Changing a helical minibinder against a HigB family toxin

The target is a HigB family toxin from a type II toxin-antitoxin system of Bacteroidota.

Target sequence: MKVHLIKESTIDRFTLDHARSKSSFDEWLKKLKTAIWHSPADIRGSYPAADLLGNGSDRVIFDIGGNNYHMVCKYFFGPNRVHLSICWIGTHAEYTHLCRRGLQYPIYIY

Starting binder sequence: LSEALTLRISEALDREFDAFKARVMREAAELARRLRASGLGLSEREVAELVSEYVNRRGREFFRDFDRRGEAEIRRQ

Predicted structure:
């Protein structure tokens, strides 16, 4: 199934504040445009380092620019299309703080 | 943004996402039942295709609005 990216403007806002991240997000976006996913497990086929959070959250964490940046997304696998919504982006330090507080599960604002 | 406000808005958006998913899947099941009962002689493949197009259209509509709502809420903070 093809992927429909939601809240892509979140990437634009993050890269304006973090110019060094832009090429890494461009690479991520380029790969996403050719991604075909039938289940959450297929996300790791496209992005081997992706972290599926589980617990019924329908959330996945992408590593951007190696370990430098992390992007929290929420997904919905429809009958013939995957909807992938960007919930939050931050540096590794910000992501560590987010997770220490369990906020990777509810966060949906950047 | 205060942390408490950020969390409240995040939880509301997360619940809206989940609620939409549940609603559209119920609507898809009802559409499938109506198509099968319609007397049009639709194959199961044809029913699945029509239901899939419905879900895709509803998803495009919801997520377009959802994306815009997230942007507006961020600007209001």
């Amino acid at each position: 199934m093809k992927v429909h990216l939601i809240k892509e403007s979140t990437i634009d806002r993050f890269t304006l504040d973090h110019a060094r991240s832009k090429s890494s997000f461009d690479e991520w976006l380029k790969k996403l445009k050719t991604a075909i996913w039938h289940s959450p497990a297929d996300i790791r086929g496209s992005y081997p380092a992706a972290d599926l959070l589980g617990n019924g959250s329908d959330r996945v964490i992408f590593d951007i620019g190696g370990n430098n940046y992390h992007m929290v997304c929420k997904y919905f696998f429809g009958p013939n299309r995957v909807h992938l919504s960007i919930c939050w982006i931050g540096t590794h330090a910000e992501y560590t703080h987010l997770c220490r507080r369990g906020l990777q599960y509810p966060i949906y604002i950047y | 943004l205060s942390e408490a406000l950020t969390l409240r808005i995040s939880e509301a958006l997360d619940r809206e996402f989940d609620a939409f998913k549940a609603r559209v899947m119920r609507e898809a099941a009802e559409l499938a039942r109506r198509l099968r009962a319609s007397g049009l002689g639709l194959s199961e493949r044809e029913v699945a295709e029509l239901v899939s197009e419905y879900v895709n259209r509803r998803g495009r509509e919801f997520f377009r609005d959802f994306d815009r709502r997230g942007e507006a809420e961020i600007r209001r903070q």

Every complex described here is a computer model, and every binding outcome is a prediction drawn from those models rather than a measurement.

The first candidate carries E3R and comes out behind the starting design in the prediction. Glu3, on the binder's first helix, forms a salt bridge with the target's Arg101. The variant cannot be placed reliably, but replacing that attraction with two neighbouring positive charges is a likely cause.

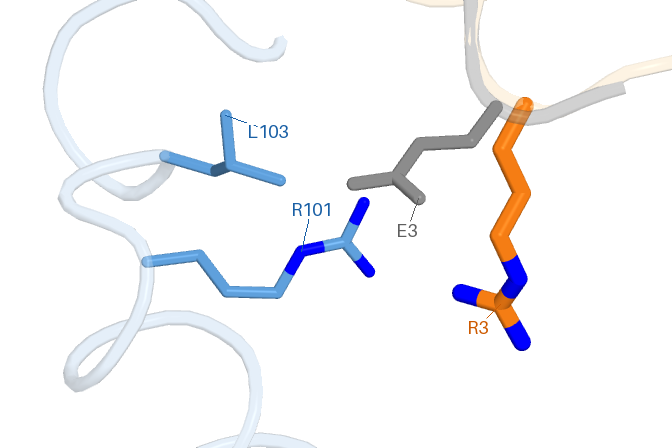
E3R beside the target's Arg101 and Leu103, with the old side chain gray, the new one orange and target residues blue. Here and below, any dashes link polar atoms that lie close in one sampled model; the discussion ignores those that don't recur across predictions.

With F17Q and V55M together, predicted affinity is lower. Binder Phe17 lies against the target's Lys74, Tyr75, Phe76 and Tyr108, while Val55, on the second helix, meets target Pro79. Glutamine would cover that broad patch poorly, though without a dependable model neither change can be singled out.

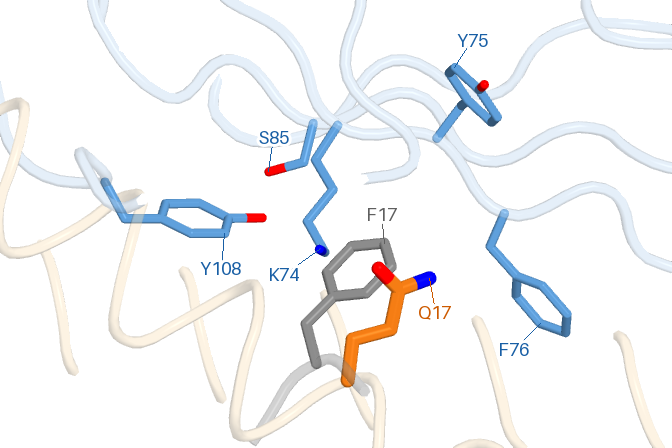
F17Q laid onto the earlier pose, near target Lys74, Tyr75, Phe76 and Tyr108.

N56H gives a poorer predicted binder. The binder's Asn56 hydrogen-bonds to Asn80 in a target loop. The ring may not reproduce that bond, but the variant's position is too uncertain to tell.

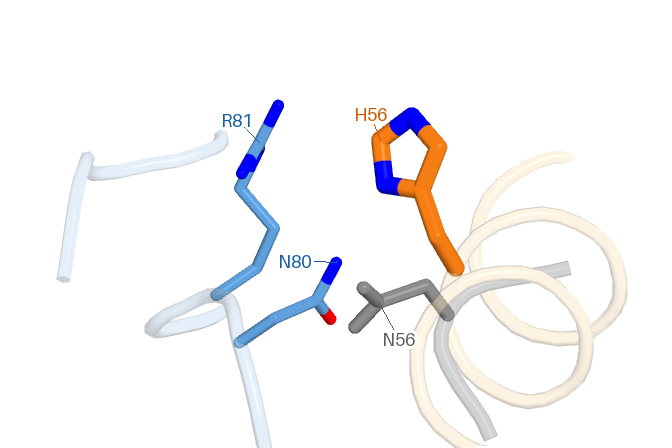
N56H with target Asn80 and Arg81.

F63I falls far behind in the prediction. Phe63 reaches from the second helix to the target's Ile6, Phe76 and His83, all on strands. No clear binding mode emerges, and I suspect the shorter, branched isoleucine cannot span the surface that the ring covers.

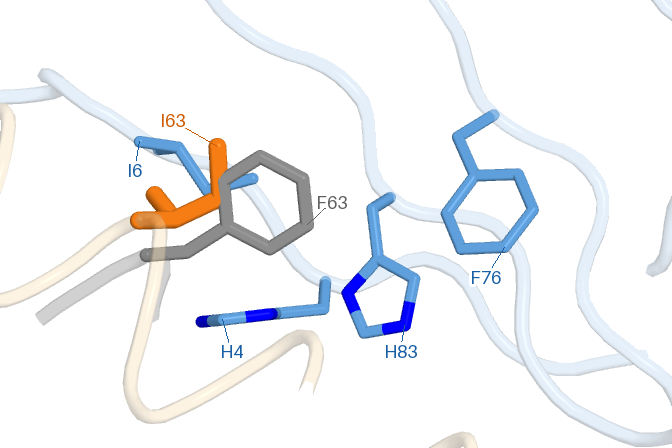
F63I laid onto the earlier pose, facing target Ile6, Phe76 and His83.

S10L underperforms badly in silico. Binder Ser10 nestles against the target's Ile107 and Tyr108 and hydrogen-bonds to the backbone of Tyr108 and Ile109. The variant has no trustworthy placement; leucine lacks the hydroxyl and probably needs more room than this close approach allows.

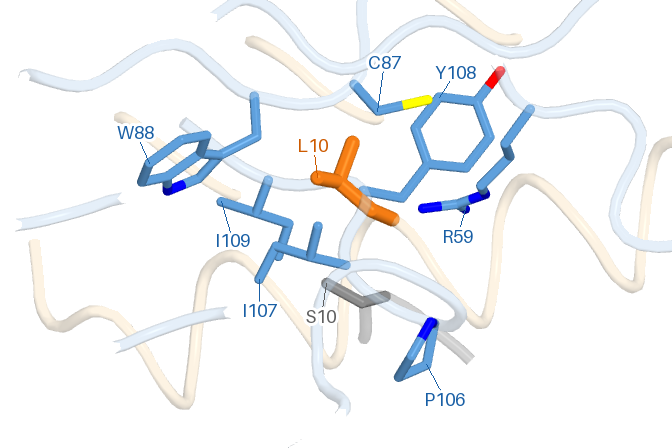
S10L laid onto the earlier pose, beside target Pro106, Ile107, Tyr108 and Ile109.

Combining E3Y, D18N and F66I makes predicted affinity much lower. These changes remove the charges that pair binder Glu3 with target Arg101 and binder Asp18 with target Lys74, plus the ring resting on target Tyr108. Any relief of the repulsion between Asp18 and the target's Asp58 apparently cannot compensate, and the unresolved complex leaves the blame unassigned.

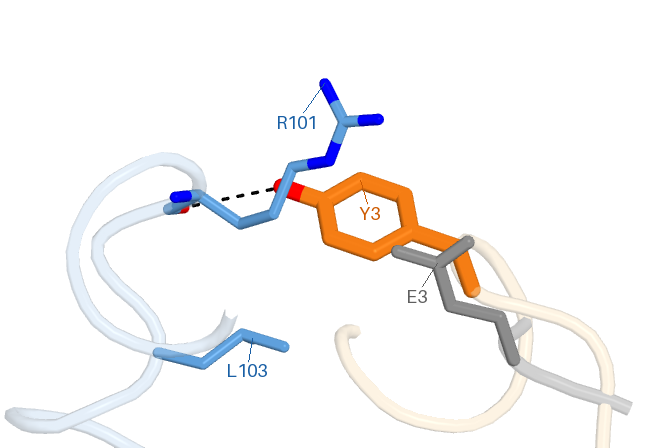
E3Y near target Arg101 and Leu103.

The next candidate has I9L, F63L and I74L, and the modelled interface deteriorates sharply. Binder Ile9 and Ile74 both contact target Ile109, and Phe63 again loses its ring. There is no reliable structure to inspect, but the result echoes F63I and suggests that shape matters here as well as hydrophobicity.

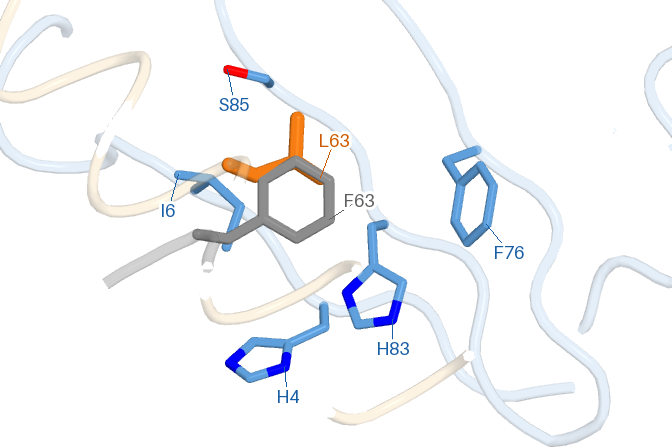
F63L facing target Ile6, Phe76 and His83.

E3D with S10M yields a much poorer predicted binder, with no settled docking. Aspartate keeps the charge but has less reach toward target Arg101. Methionine, like leucine earlier, puts bulk where serine bonds to the target's backbone, which makes it a plausible culprit, though it is not tested alone.

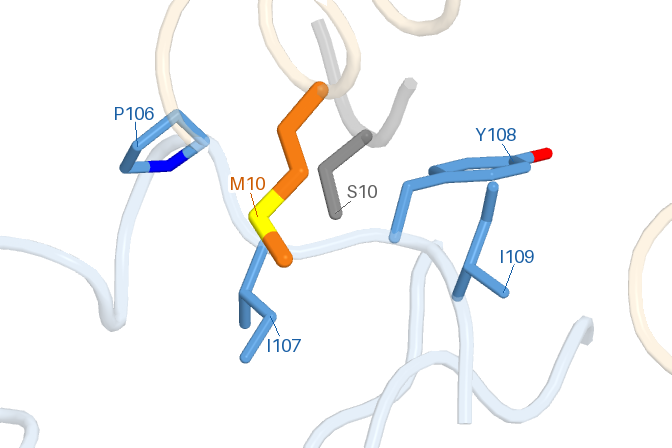
S10M beside target residues Pro106 to Ile109.

A48E and N56D together come out ahead in the prediction. Binder position 48 makes no consistent target contact as either residue. Asp56 trades the hydrogen bond to target Asn80 for a salt bridge with target Arg81, a likely source of the gain, even though binder Arg60 now sits near that same positive charge. Both changes are carried forward in the best design so far.

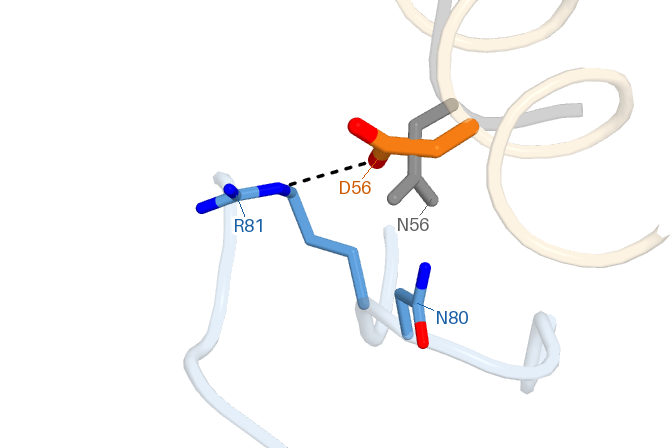
N56D with target Asn80 and Arg81.

Adding G59V and F63H to that design lowers predicted affinity. Where binder Gly59 only grazes target His83, valine reaches Ile6, Phe76 and His83. His63 keeps contact with target Ile6 and hydrogen-bonds to Ser85 and Tyr108. However, the binder shifts, and its Ile9 and Ser10 lose their hold on target Ile109. The new contacts seem not to repay that movement and the loss of the phenylalanine.

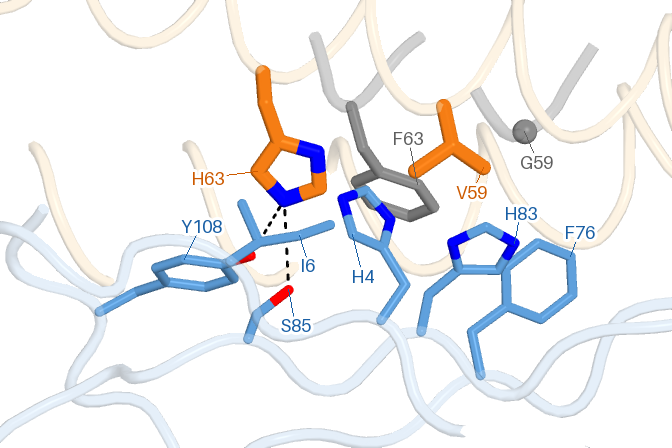
G59V and F63H among target Ile6, Phe76, His83, Ser85 and Tyr108.

E11A with F17Y underperforms by a wide margin in silico. Binder Glu11 only brushes target Pro106, whereas Phe17 is closely surrounded by target side chains. An added hydroxyl may be hard to accommodate there, though the model is too uncertain to confirm it.

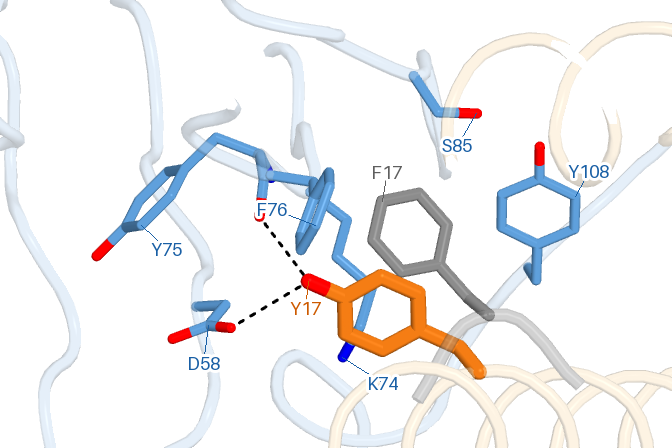
F17Y near target Lys74, Tyr75, Phe76 and Tyr108.

For D14V, F66M and I74L, predicted affinity is far lower. Binder Asp14 forms salt bridges with the target's Arg59 and Lys74, and valine offers those charges no polar partner. The binder's contacts with target Tyr108 and Ile109 are altered too, and with no credible arrangement of the complex the effects cannot be separated.

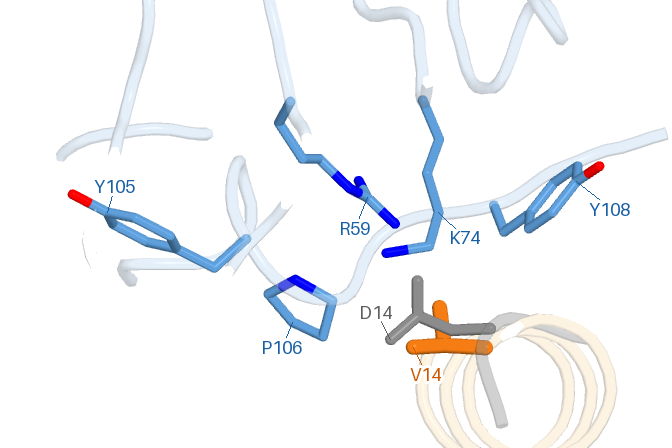
D14V facing target Arg59 and Lys74.

With L13F, D14N and G59V, the modelled interface improves greatly. Phe13 keeps leucine's contact with target Tyr108 and extends to Lys74. Asn14 gives up the salt bridges but hydrogen-bonds to target Arg59 and the backbone of Pro106. Val59 fills the space over target Ile6, Phe76 and His83, this time with binder Phe63 intact.

The binder shifts, gaining contacts around target Pro79, Asn80 and His83 while losing the bond from its Ser10 to target Ile109. Fuller packing probably helps, but the credit belongs to the set, and all three changes enter the best design so far.

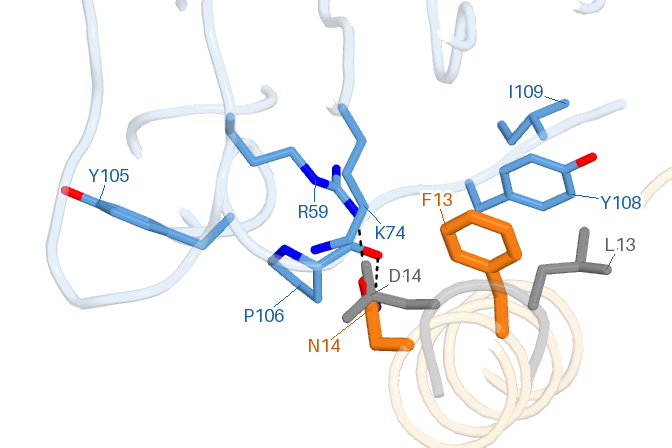
L13F and D14N near target Arg59, Lys74, Pro106 and Tyr108.

N14S, E48K and I74L leave predicted affinity essentially unchanged. Ser14 loses asparagine's hydrogen bonds, Lys48 retains a backbone hydrogen bond with target Asn80, and Leu74 picks up target Tyr110. Gains may offset losses, and a backbone bond should be fairly indifferent to charge reversal. These changes are not kept.

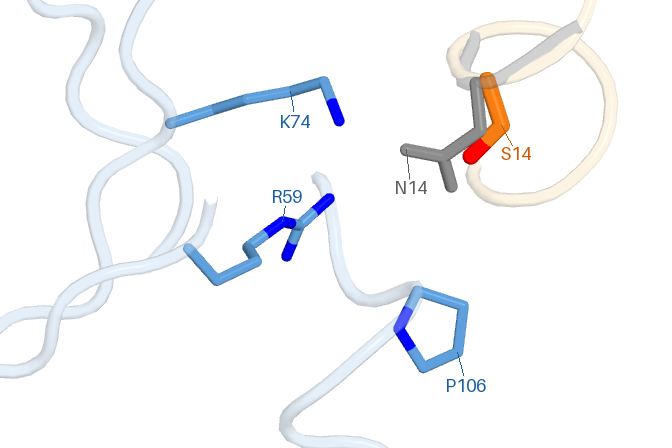
N14S with target Arg59, Lys74 and Pro106.

K21R with V59S comes out far behind in the prediction. Arg21 preserves lysine's salt bridge to target Asp58 and its contact with Phe76. Ser59, however, loses valine's contact with Phe76 and only skims target Ile6 and His83. Emptying that hydrophobic space looks the likelier cause.

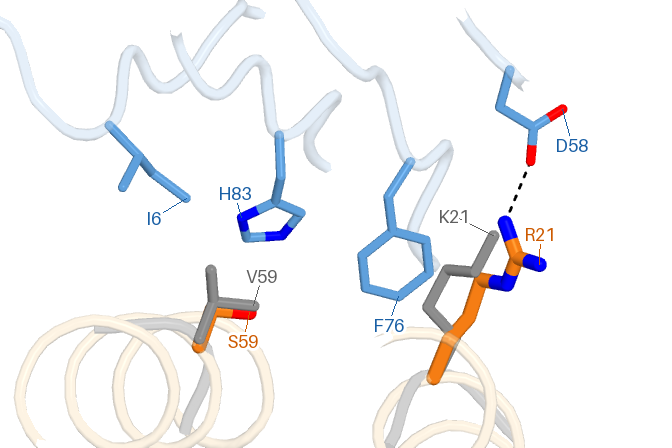
K21R and V59S with target Ile6, Asp58, Phe76 and His83.

A candidate bearing S10D, M25A and E71D is a much poorer predicted binder. Asp10 gains a salt bridge with target Arg59 but gives up serine's bond to the Tyr108 backbone. Ala25 abandons methionine's contacts with target Phe76, Gly78 and Pro79, while position 71 stays marginal near target Tyr110. The binder shifts and loses further packing, which the new charge pair apparently cannot replace.

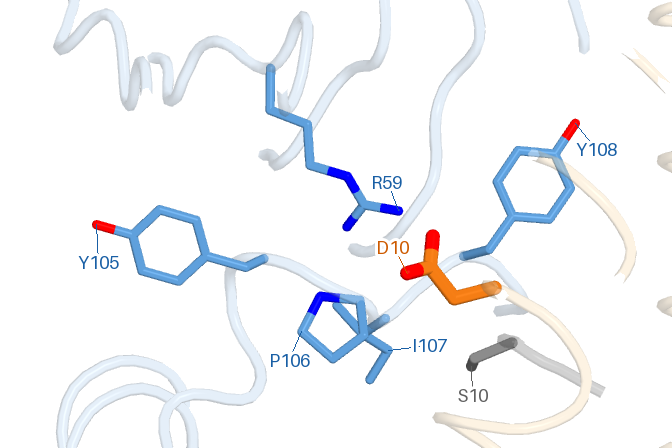
S10D near target Arg59, Pro106, Ile107 and Tyr108.

F13A and G70A together underperform in silico. Ala13 still touches target Tyr108 but no longer reaches Lys74, and Ala70 adds a contact with target Tyr110. Binder Phe66 and Asp67 also lose their interactions with Tyr108, so a looser grip around that tyrosine may be responsible.

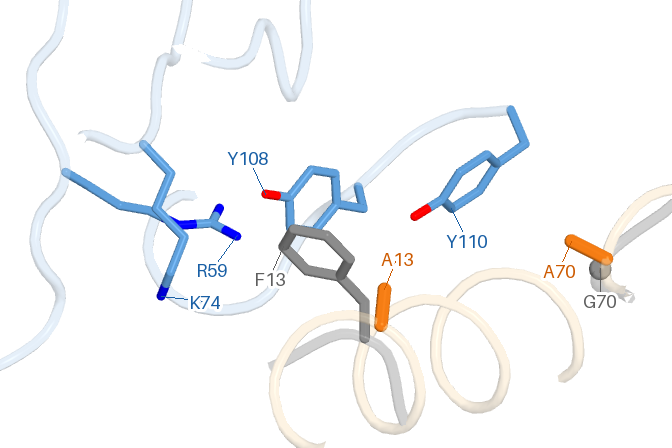
F13A and G70A with target Lys74, Tyr108 and Tyr110.

D56I alone raises predicted affinity. Binder Asp56 touches target His4 and forms a salt bridge with Arg81; isoleucine lies against both, and binder Val59 takes over a His4 contact from Arg60. Arginine has a long nonpolar stem, and covering it may be worth more than pairing with its charge. The change joins the best design so far.

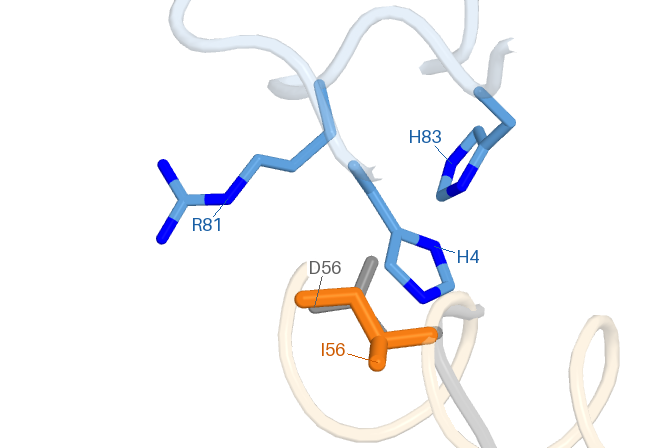
D56I with target His4, Arg81 and His83.

V55M on its own comes out about level in the prediction and is not kept. Methionine retains valine's contact with target Pro79 and exchanges His83 for Phe76, apparently an even trade. This tolerance hints that F17Q caused the earlier paired loss, although the surrounding design has since changed.

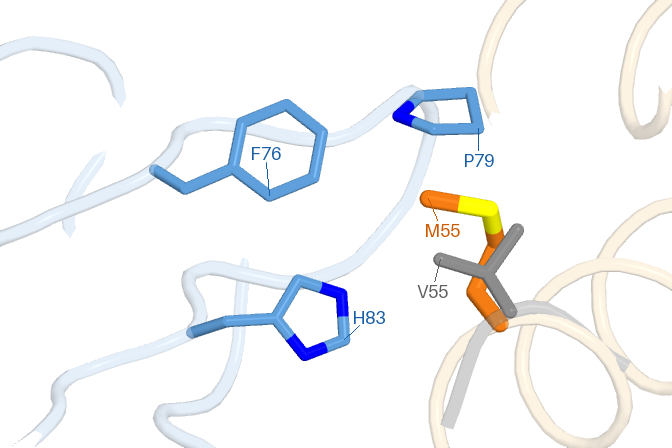
V55M with target Phe76, Pro79 and His83.

The best design overall carries L13F, D14N, A48E, N56I and G59V. It is a far better predicted binder than the starting design, and its interface is modelled with confidence.

Final binder sequence: LSEALTLRISEAFNREFDAFKARVMREAAELARRLRASGLGLSEREVEELVSEYVIRRVREFFRDFDRRGEAEIRRQ

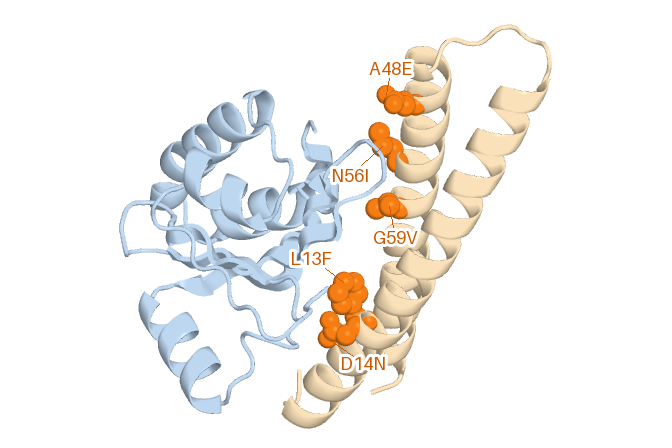
The final complex, with the target pale blue, the binder pale orange and side chains that differ from the start as orange spheres.

The predictions favor a binder that covers the target's strands and adjoining loops with well-fitted hydrophobic side chains. Binder Phe63 lies over target Ile6, Ser85 and Tyr108, Phe17 over Lys74 and Phe76, and Phe13 over Lys74 and Tyr108. Val59 fills the space by target His4, Ile6 and His83, and Ile56 covers His4 and Arg81. Met25 and either valine or methionine at 55 meet target Pro79.

Around that core, the models favor a small serine at binder position 10 bonding to the target's Tyr108 backbone, glutamate at 3 facing Arg101, and a positive residue at 21 facing Asp58. Position 14 seems to suit a polar side chain near target Arg59, while 48 appears tolerant of either charge.

The predictions argue against bulk at binder position 10, a positive charge at 3, histidine at 56, and replacing the phenylalanines at 17 or 63. Shrinking 13, 25 or 59 also looks costly, though that evidence comes from combined changes. An extra salt bridge or hydrogen bond is not favored when it comes at the expense of close packing.